A surface that mixes exposed hydrophobic side chains with lysine, arginine and acidic residues poses a double problem: a binder must cover the nonpolar parts while leaving each nearby charge either solvated or paired. The RNA polymerase alpha subunit C-terminal domain-containing protein from Empedobacter presents such a site to an antibody Fv. All structures and outcomes here are computed rather than measured, with each effect judged by comparing predicted interfaces.

The target sequence is: MKNNKIHSSSLSTKAKNTLSDFYWLTIGGKKIYKEISFSDVEPVNLAQISKLRNVGIITIKELTNFCKENDINYKAYKKPVDNRGRNKKQKQHA

The starting Fv is: VH: QVQLVQSGAEVKKPGASVKVSCKASGYNLNDLIIHWVRQAPGQGLEWMGHIVYVLGVTKYAPRLQDRVTMTRDTSTSTVYMELSSLRSEDTAVYYCAREHFFKDEFYWGQGTTVTVSS VL: DVVMTQSPLSLPVTLGQPASISCKSSQSVVLQDGLNYLHWFQQRPGQSPRRLIYKGSNRDSGVPDRFSGSGSGTDFTLKISRVEAEDVGVYYCMQDRHLPDTFGQGTRLEIK

Co-folded model of the target and the binder:
Amino acid sequence: MKNNKIHSSSLSTKAKNTLSDFYWLTIGGKKIYKEISFSDVEPVNLAQISKLRNVGIITIKELTNFCKENDINYKAYKKPVDNRGRNKKQKQHA
Amino acid sequence: QVQLVQSGAEVKKPGASVKVSCKASGYNLNDLIIHWVRQAPGQGLEWMGHIVYVLGVTKYAPRLQDRVTMTRDTSTSTVYMELSSLRSEDTAVYYCAREHFFKDEFYWGQGTTVTVSS
Amino acid sequence: DVVMTQSPLSLPVTLGQPASISCKSSQSVVLQDGLNYLHWFQQRPGQSPRRLIYKGSNRDSGVPDRFSGSGSGTDFTLKISRVEAEDVGVYYCMQDRHLPDTFGQGTRLEIK
Repeated sequence: MKNNKIHSSSLSTKAKNTLSDFYWLTIGGKKIYKEISFSDVEPVNLAQISKLRNVGIITIKELTNFCKENDINYKAYKKPVDNRGRNKKQKQHA
Repeated sequence: QVQLVQSGAEVKKPGASVKVSCKASGYNLNDLIIHWVRQAPGQGLEWMGHIVYVLGVTKYAPRLQDRVTMTRDTSTSTVYMELSSLRSEDTAVYYCAREHFFKDEFYWGQGTTVTVSS
Repeated sequence: DVVMTQSPLSLPVTLGQPASISCKSSQSVVLQDGLNYLHWFQQRPGQSPRRLIYKGSNRDSGVPDRFSGSGSGTDFTLKISRVEAEDVGVYYCMQDRHLPDTFGQGTRLEIK
């Protein structure tokens, strides 16, 4: 990836702040906001991120699309799929 | 204001496990990081690890990581620290402490004495 | 692990006189934001610890202004401008810049 820094990406301010909070709460290897890279938060765990305060479906969709478009590894949030027995699925992209 | 109340004193034999609880009460517990710190008799403070309350994600001190497990139960607002394969040198007062992720707050529970003796 | 070295380990002080406690870290505890991830705790006899100073120099809520913290990087000092009887206890520095979090050995403050 040419652009490793979350701060300088095309993500919305809310999405950037969400990734920064996730980094501090999980990784704990303290970097200031401007120095946190996507490699620091890979795989981007959208299931965990969805539990953070004020993170809704718009932010989750934005992050999912961004990771796909930029080949950033992520763990999708996936509800149990039902049917047909109604099978769950989990998806992870590289 | 969030208060932390810990479970009562415990006496254990070597090789057993102990599970200490730390009940949090108040509002907005999802902004808390709960630390566990122990203090052997007449000794200093040793950080054991922490758990991020809303996520359940943990970090442990490397010397303890094979024996310590921290969990939380959001339905009872309780955090647990379990230490296995107890030795006499694990005799200590075990504290939980809360750190607020967004505010500069840090407060300690009352401590739980764990005694490991033959 | 970052080693936190306190001196002195025992500090007898006459009431009303100043006290000073040193804490040195084996690695810098400053982040690029300029903040020092170094904190001071007081443990009175028979009590849980209480935070006094956070991030090098900030007094916690309810902490008397006779307590002050200073220093940067690897060298830190806790000062008590006028020691009172209630200040008896053990004082610890702690860093959380690097995992695992680590404490100094403690400094026992006593009234002589």

Heavy- and light-chain residues carry the prefixes H: and L:, target residues carry none, and numbering is sequential along each chain. Initially, CDR-H2 lies against L25 to I27 and against Q48, K51 and L52. CDR-H3 meets D21, W24, L25 and R53, while CDR-L1 covers W24 and I32. Each trial modifies the incumbent, the best design so far, and is compared with it.

Trial 1 makes the changes H:F102→Y + L:D101→Y. The phenylalanine rests against R53, while the aspartate has no stable partner. The modelled interface improves, and both changes are kept. H:Y102 retains R53 and hydrogen-bonds to D21, and L:Y101 hydrogen-bonds to K30. Nearby, L:D96 gains a backbone hydrogen bond with K30, and L:L99 meets G28. Either tyrosine may help by carrying a hydroxyl out to a charged group.

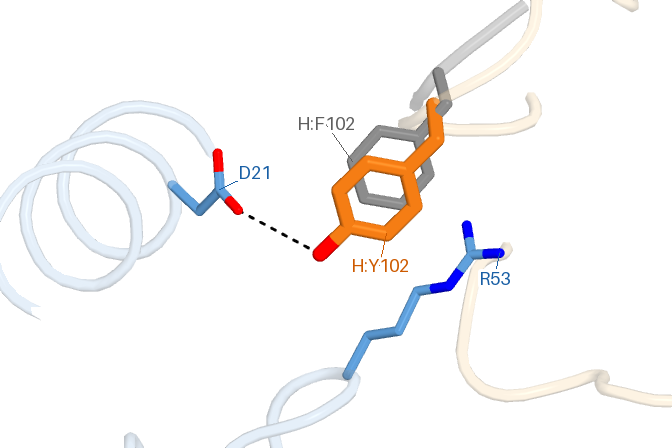
H:F102→Y beside D21 and R53, with the old side chain gray, the new one orange and target residues blue. Here and below, any dashes link polar atoms that lie close in one sampled model; the text counts only contacts that most of the models share.

In trial 2, H:V57→H + H:F101→I alters a valine touching T26 and a phenylalanine spanning D21, W24 and L25. The pair is predicted to be damaging and is dropped. The histidine still meets T26, but the isoleucine reaches only L25, suggesting that a smaller, branched side chain cannot cover the helix as the ring does.

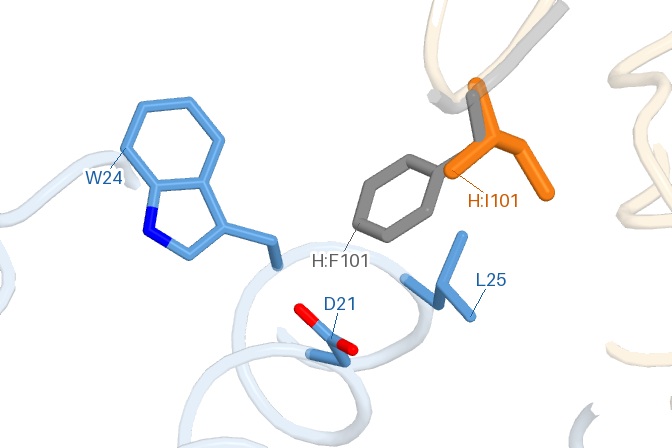
H:F101→I with D21, W24 and L25.

Trial 3, H:L55→Y + L:Y37→F, replaces a leucine lying against Q48, K51 and L52 and a tyrosine against W24 and K30. The modelled interface deteriorates sharply, and the incumbent stands. The variant cannot be placed reliably on the target, so crowding by the larger ring at H:55 is only a conjecture.

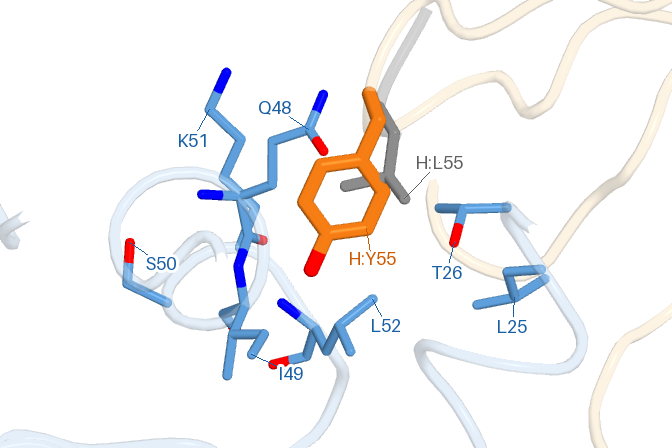
H:L55→Y laid onto the earlier design's pose, among L25, T26 and Q48 to L52.

Trial 4 introduces H:F101→R + L:Y37→D, where the old rings share W24, the first also touching D21 and L25 and the second K30. This is predicted to be severely damaging and is not retained. The arginine forms a salt bridge with D21 and keeps L25, but the aspartate makes no lasting contact. The new ion pair apparently cannot repay the loss of aromatic packing around W24.

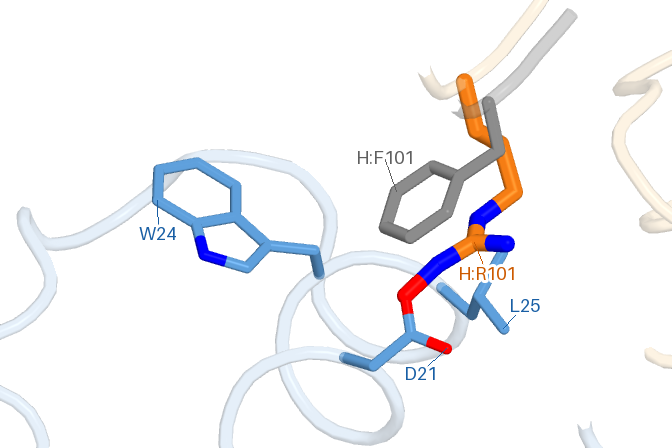
H:F101→R beside D21, W24 and L25.

In trial 5, H:H100→N + L:Q32→S exchanges a histidine that grazes R53 and a glutamine resting on I32. The combination is predicted to be advantageous and becomes the incumbent. The asparagine has no regular partner, whereas the serine hydrogen-bonds to E35. A short hydroxyl donor suits a carboxylate and plausibly explains the gain, although the two changes are not separated.

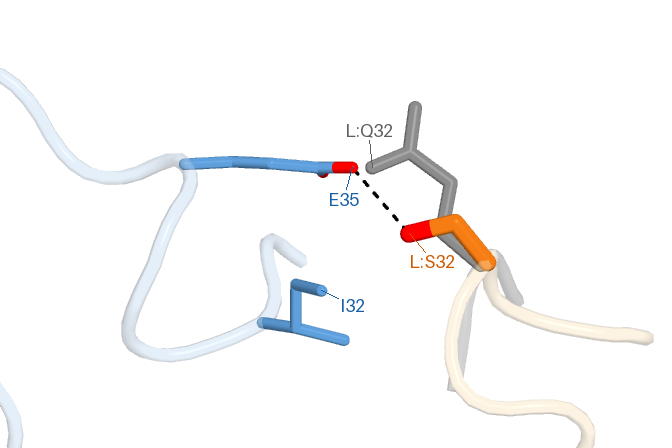
L:Q32→S with I32 and E35.

Trial 6 applies H:Y102→K + L:D33→L to residues that now contact R53 and I32, respectively. A large deterioration of the modelled interface follows, and neither change is kept. No dependable binding geometry emerges. Repulsion between the new lysine and R53 is possible, but the leucine may also contribute.

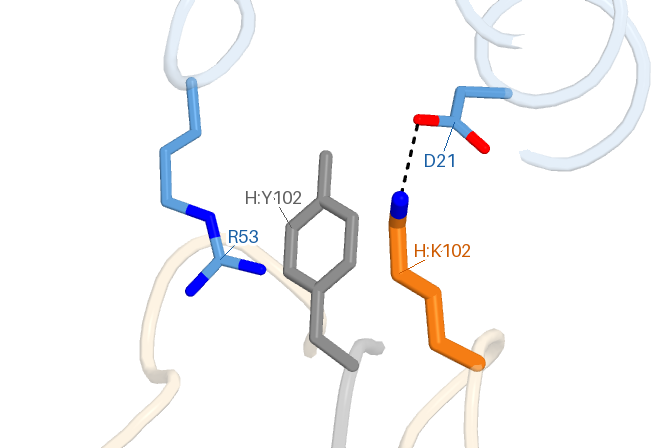
H:Y102→K near D21 and R53.

Trial 7, L:L35→T + L:R97→K, concerns a leucine without persistent target contact and an arginine lying against K30. The modelled interface improves, so both changes carry forward. The threonine remains unengaged and the lysine only brushes K30, while on the other chain H:K59 gains a hydrogen bond to the T26 backbone and contact with I27. Less crowding of positive charge at K30 might help, but the local contacts offer no clear explanation.

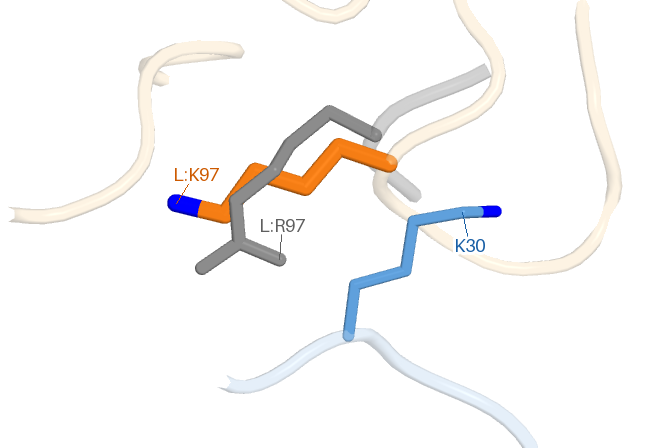
L:R97→K beside K30.

In trial 8, L:L31→G + L:K97→R replaces a leucine nestled among W24, K30 and I32, along with the lysine that skims K30. The predicted damage is large, and the incumbent remains. The arginine again leans on K30, but the glycine loses the leucine's contacts, and H:K59 and L:L99 release their partners between T26 and G28. Removing the leucine side chain probably loosens the hold on this whole loop.

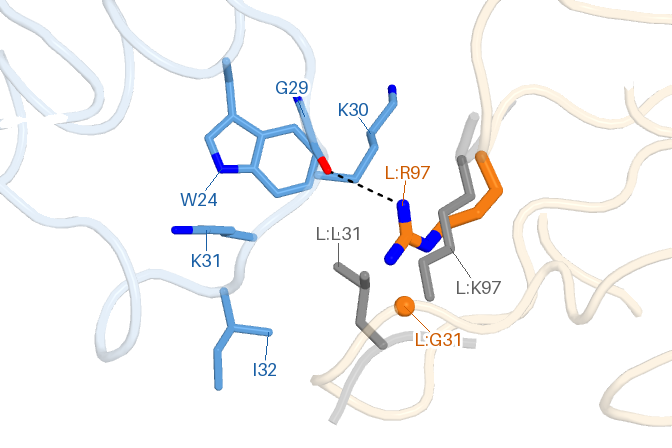
L:L31→G + L:K97→R with W24 and G29 to I32.

Trial 9 combines L:Y37→F + L:K97→A, at a tyrosine touching W24 and K30 and a lysine at the margin of K30. The modelled interface deteriorates, and the pair is set aside. The phenylalanine preserves the ring's contacts and the alanine's backbone hydrogen-bonds to that of K30, yet L:L31 trades W24 for K31 and L:S32 loses E35. The cost may lie in a shift of CDR-L1, which either change could cause.

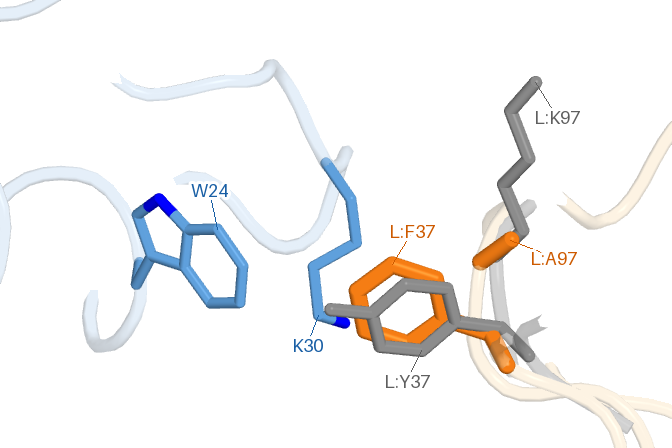
L:Y37→F + L:K97→A beside W24 and K30.

Trial 10, H:D31→P + H:Y102→P, alters two neighbours of R53, the aspartate in glancing contact and the tyrosine packed against it. The substitutions are predicted to be highly damaging and are discarded. Neither proline engages the target consistently, H:K59 loses its bond to T26, and L:L31 leaves W24. Besides uncovering R53, the prolines may distort their loops by restricting the backbone.

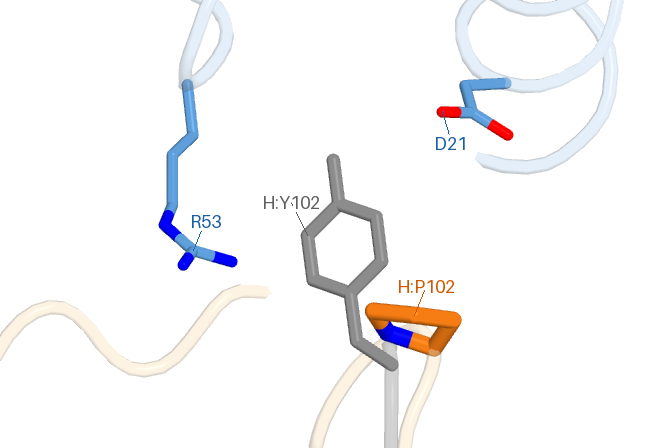
H:Y102→P with D21 and R53.

Trial 11 makes L:L31→T + L:K97→R, again at the leucine among W24, K30 and I32 and the lysine bordering K30. The modelled interface deteriorates, leaving the incumbent in place. The arginine contacts K30, and the threonine holds only I32. Since trial 8 carries the same arginine, the milder loss here ranks threonine above glycine, probably because some packing survives.

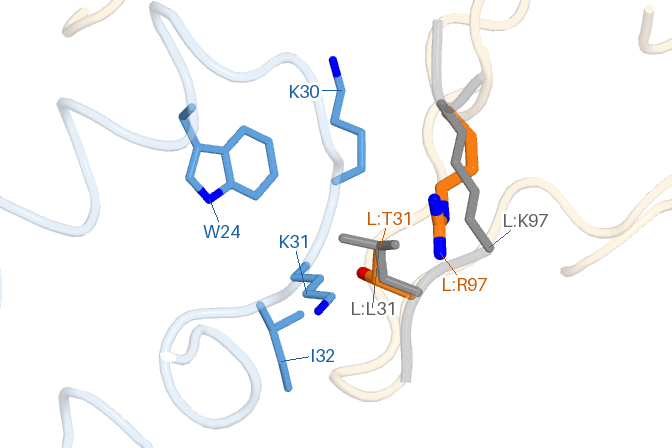
L:L31→T + L:K97→R with W24, K30, K31 and I32.

In trial 12, H:V54→I + L:L31→S changes a valine against K51 and the same leucine spanning W24, K30 and I32. Predicted to be damaging, the pair is not adopted. The isoleucine maintains contact with K51, but the serine scarcely reaches K30 and I32 and misses W24, and the bond from H:K59 to T26 disappears. Lost hydrophobic bulk at L:31 is the likelier cause.

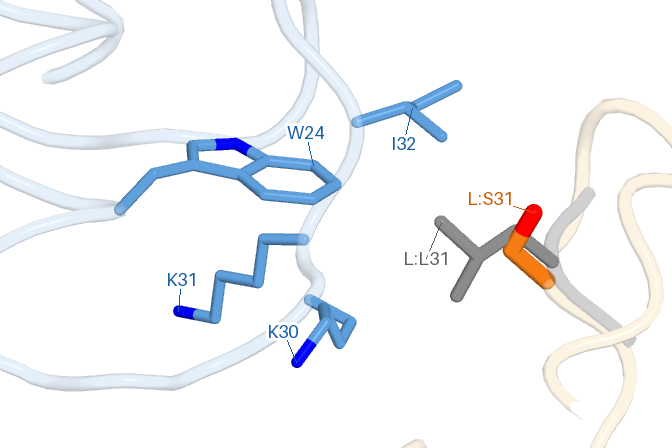
L:L31→S among W24, K30, K31 and I32.

Trial 13 introduces H:V52→W + L:S32→R, where the valine sits on L25 and the serine hydrogen-bonds to E35. The modelled interface deteriorates greatly, and the incumbent is unchanged. The arrangement of the complex is too uncertain to assign contacts. Both replacements are much larger, so either may overfill its site, even though arginine could in principle pair with E35.

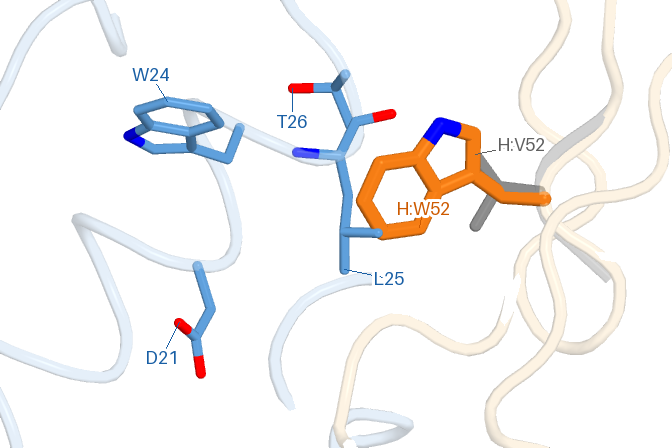
H:V52→W laid onto the earlier design's pose, with D21, W24, L25 and T26.

Trial 14, L:Y37→T + L:Y101→H, replaces one tyrosine that lies against W24 and K30 and another that hydrogen-bonds to K30. These changes are predicted to be damaging and go no further. Neither new residue keeps a steady hold on the target, presumably because both are too short to span the gap.

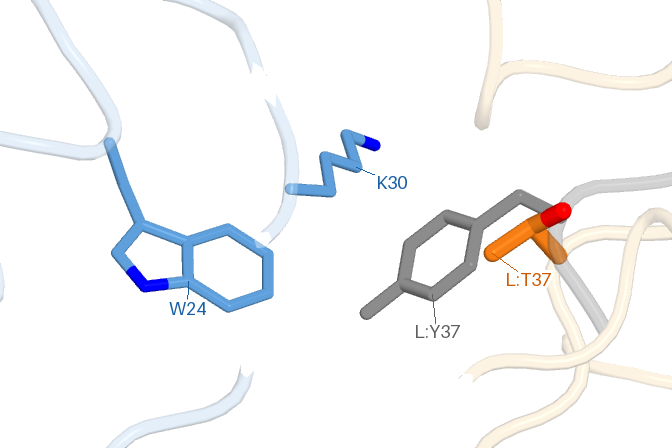
L:Y37→T beside W24 and K30.

In trial 15, H:F101→R + L:Y101→L exchanges the ring covering D21, W24 and L25 and the tyrosine bonded to K30. The modelled interface deteriorates steeply, and the variant is dropped. The arginine lies along W24 and L25, this time without a salt bridge to D21, while the leucine finds no stable partner. A charge on the hydrophobic patch and the missing bond to K30 probably both count against it.

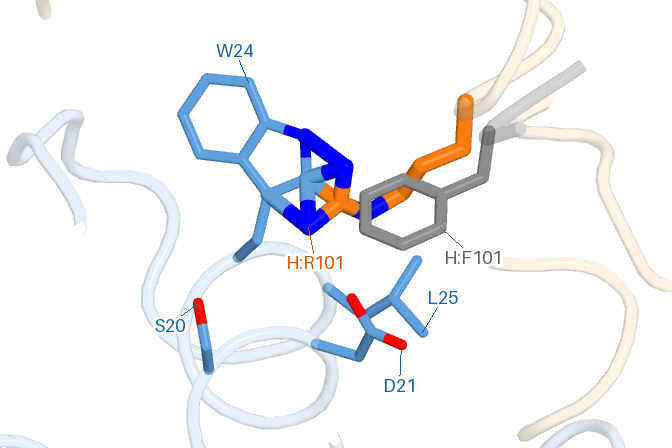
H:F101→R with S20, D21, W24 and L25.

The best design overall is that of trial 7, carrying H:H100→N + H:F102→Y + L:Q32→S + L:L35→T + L:R97→K + L:D101→Y. Its interface is confidently predicted and ranks far above that of the starting Fv.

Its sequence is: VH: QVQLVQSGAEVKKPGASVKVSCKASGYNLNDLIIHWVRQAPGQGLEWMGHIVYVLGVTKYAPRLQDRVTMTRDTSTSTVYMELSSLRSEDTAVYYCARENFYKDEFYWGQGTTVTVSS VL: DVVMTQSPLSLPVTLGQPASISCKSSQSVVLSDGTNYLHWFQQRPGQSPRRLIYKGSNRDSGVPDRFSGSGSGTDFTLKISRVEAEDVGVYYCMQDKHLPYTFGQGTRLEIK

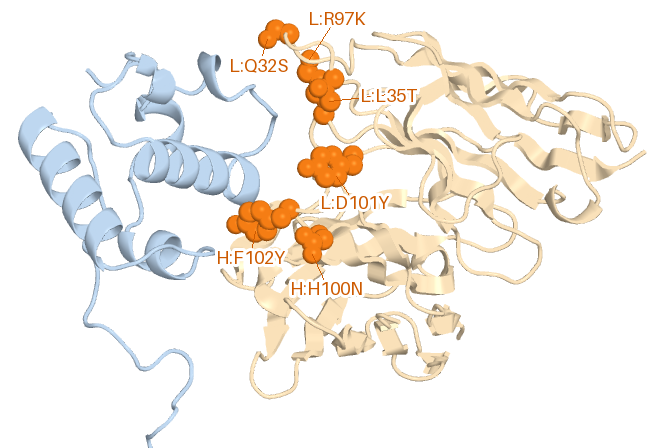
The whole final complex, with the target pale blue, the binder pale orange and side chains that differ from the start as orange spheres.

Because the changes come in pairs, preferences at single positions remain largely inferences. The predictions favor a hydrophobic centre around W24 and L25, formed by aromatic rings at H:101 and L:37 and a leucine at L:31 that also reaches K30 and I32. Aliphatic residues complete the cover, with H:I33 and H:V52 on L25 and H:L55 against Q48, K51 and L52. Around this centre, they favor neutral, hydroxyl-bearing partners for the target's charges: tyrosine at L:101 bonded to K30, tyrosine at H:102 against R53, and serine at L:32 bonded to E35. They disfavor variants that shorten L:31, L:37 or L:101, replace the contacting rings with charged side chains, put large residues at H:52, H:55 or L:32, or introduce prolines beside R53.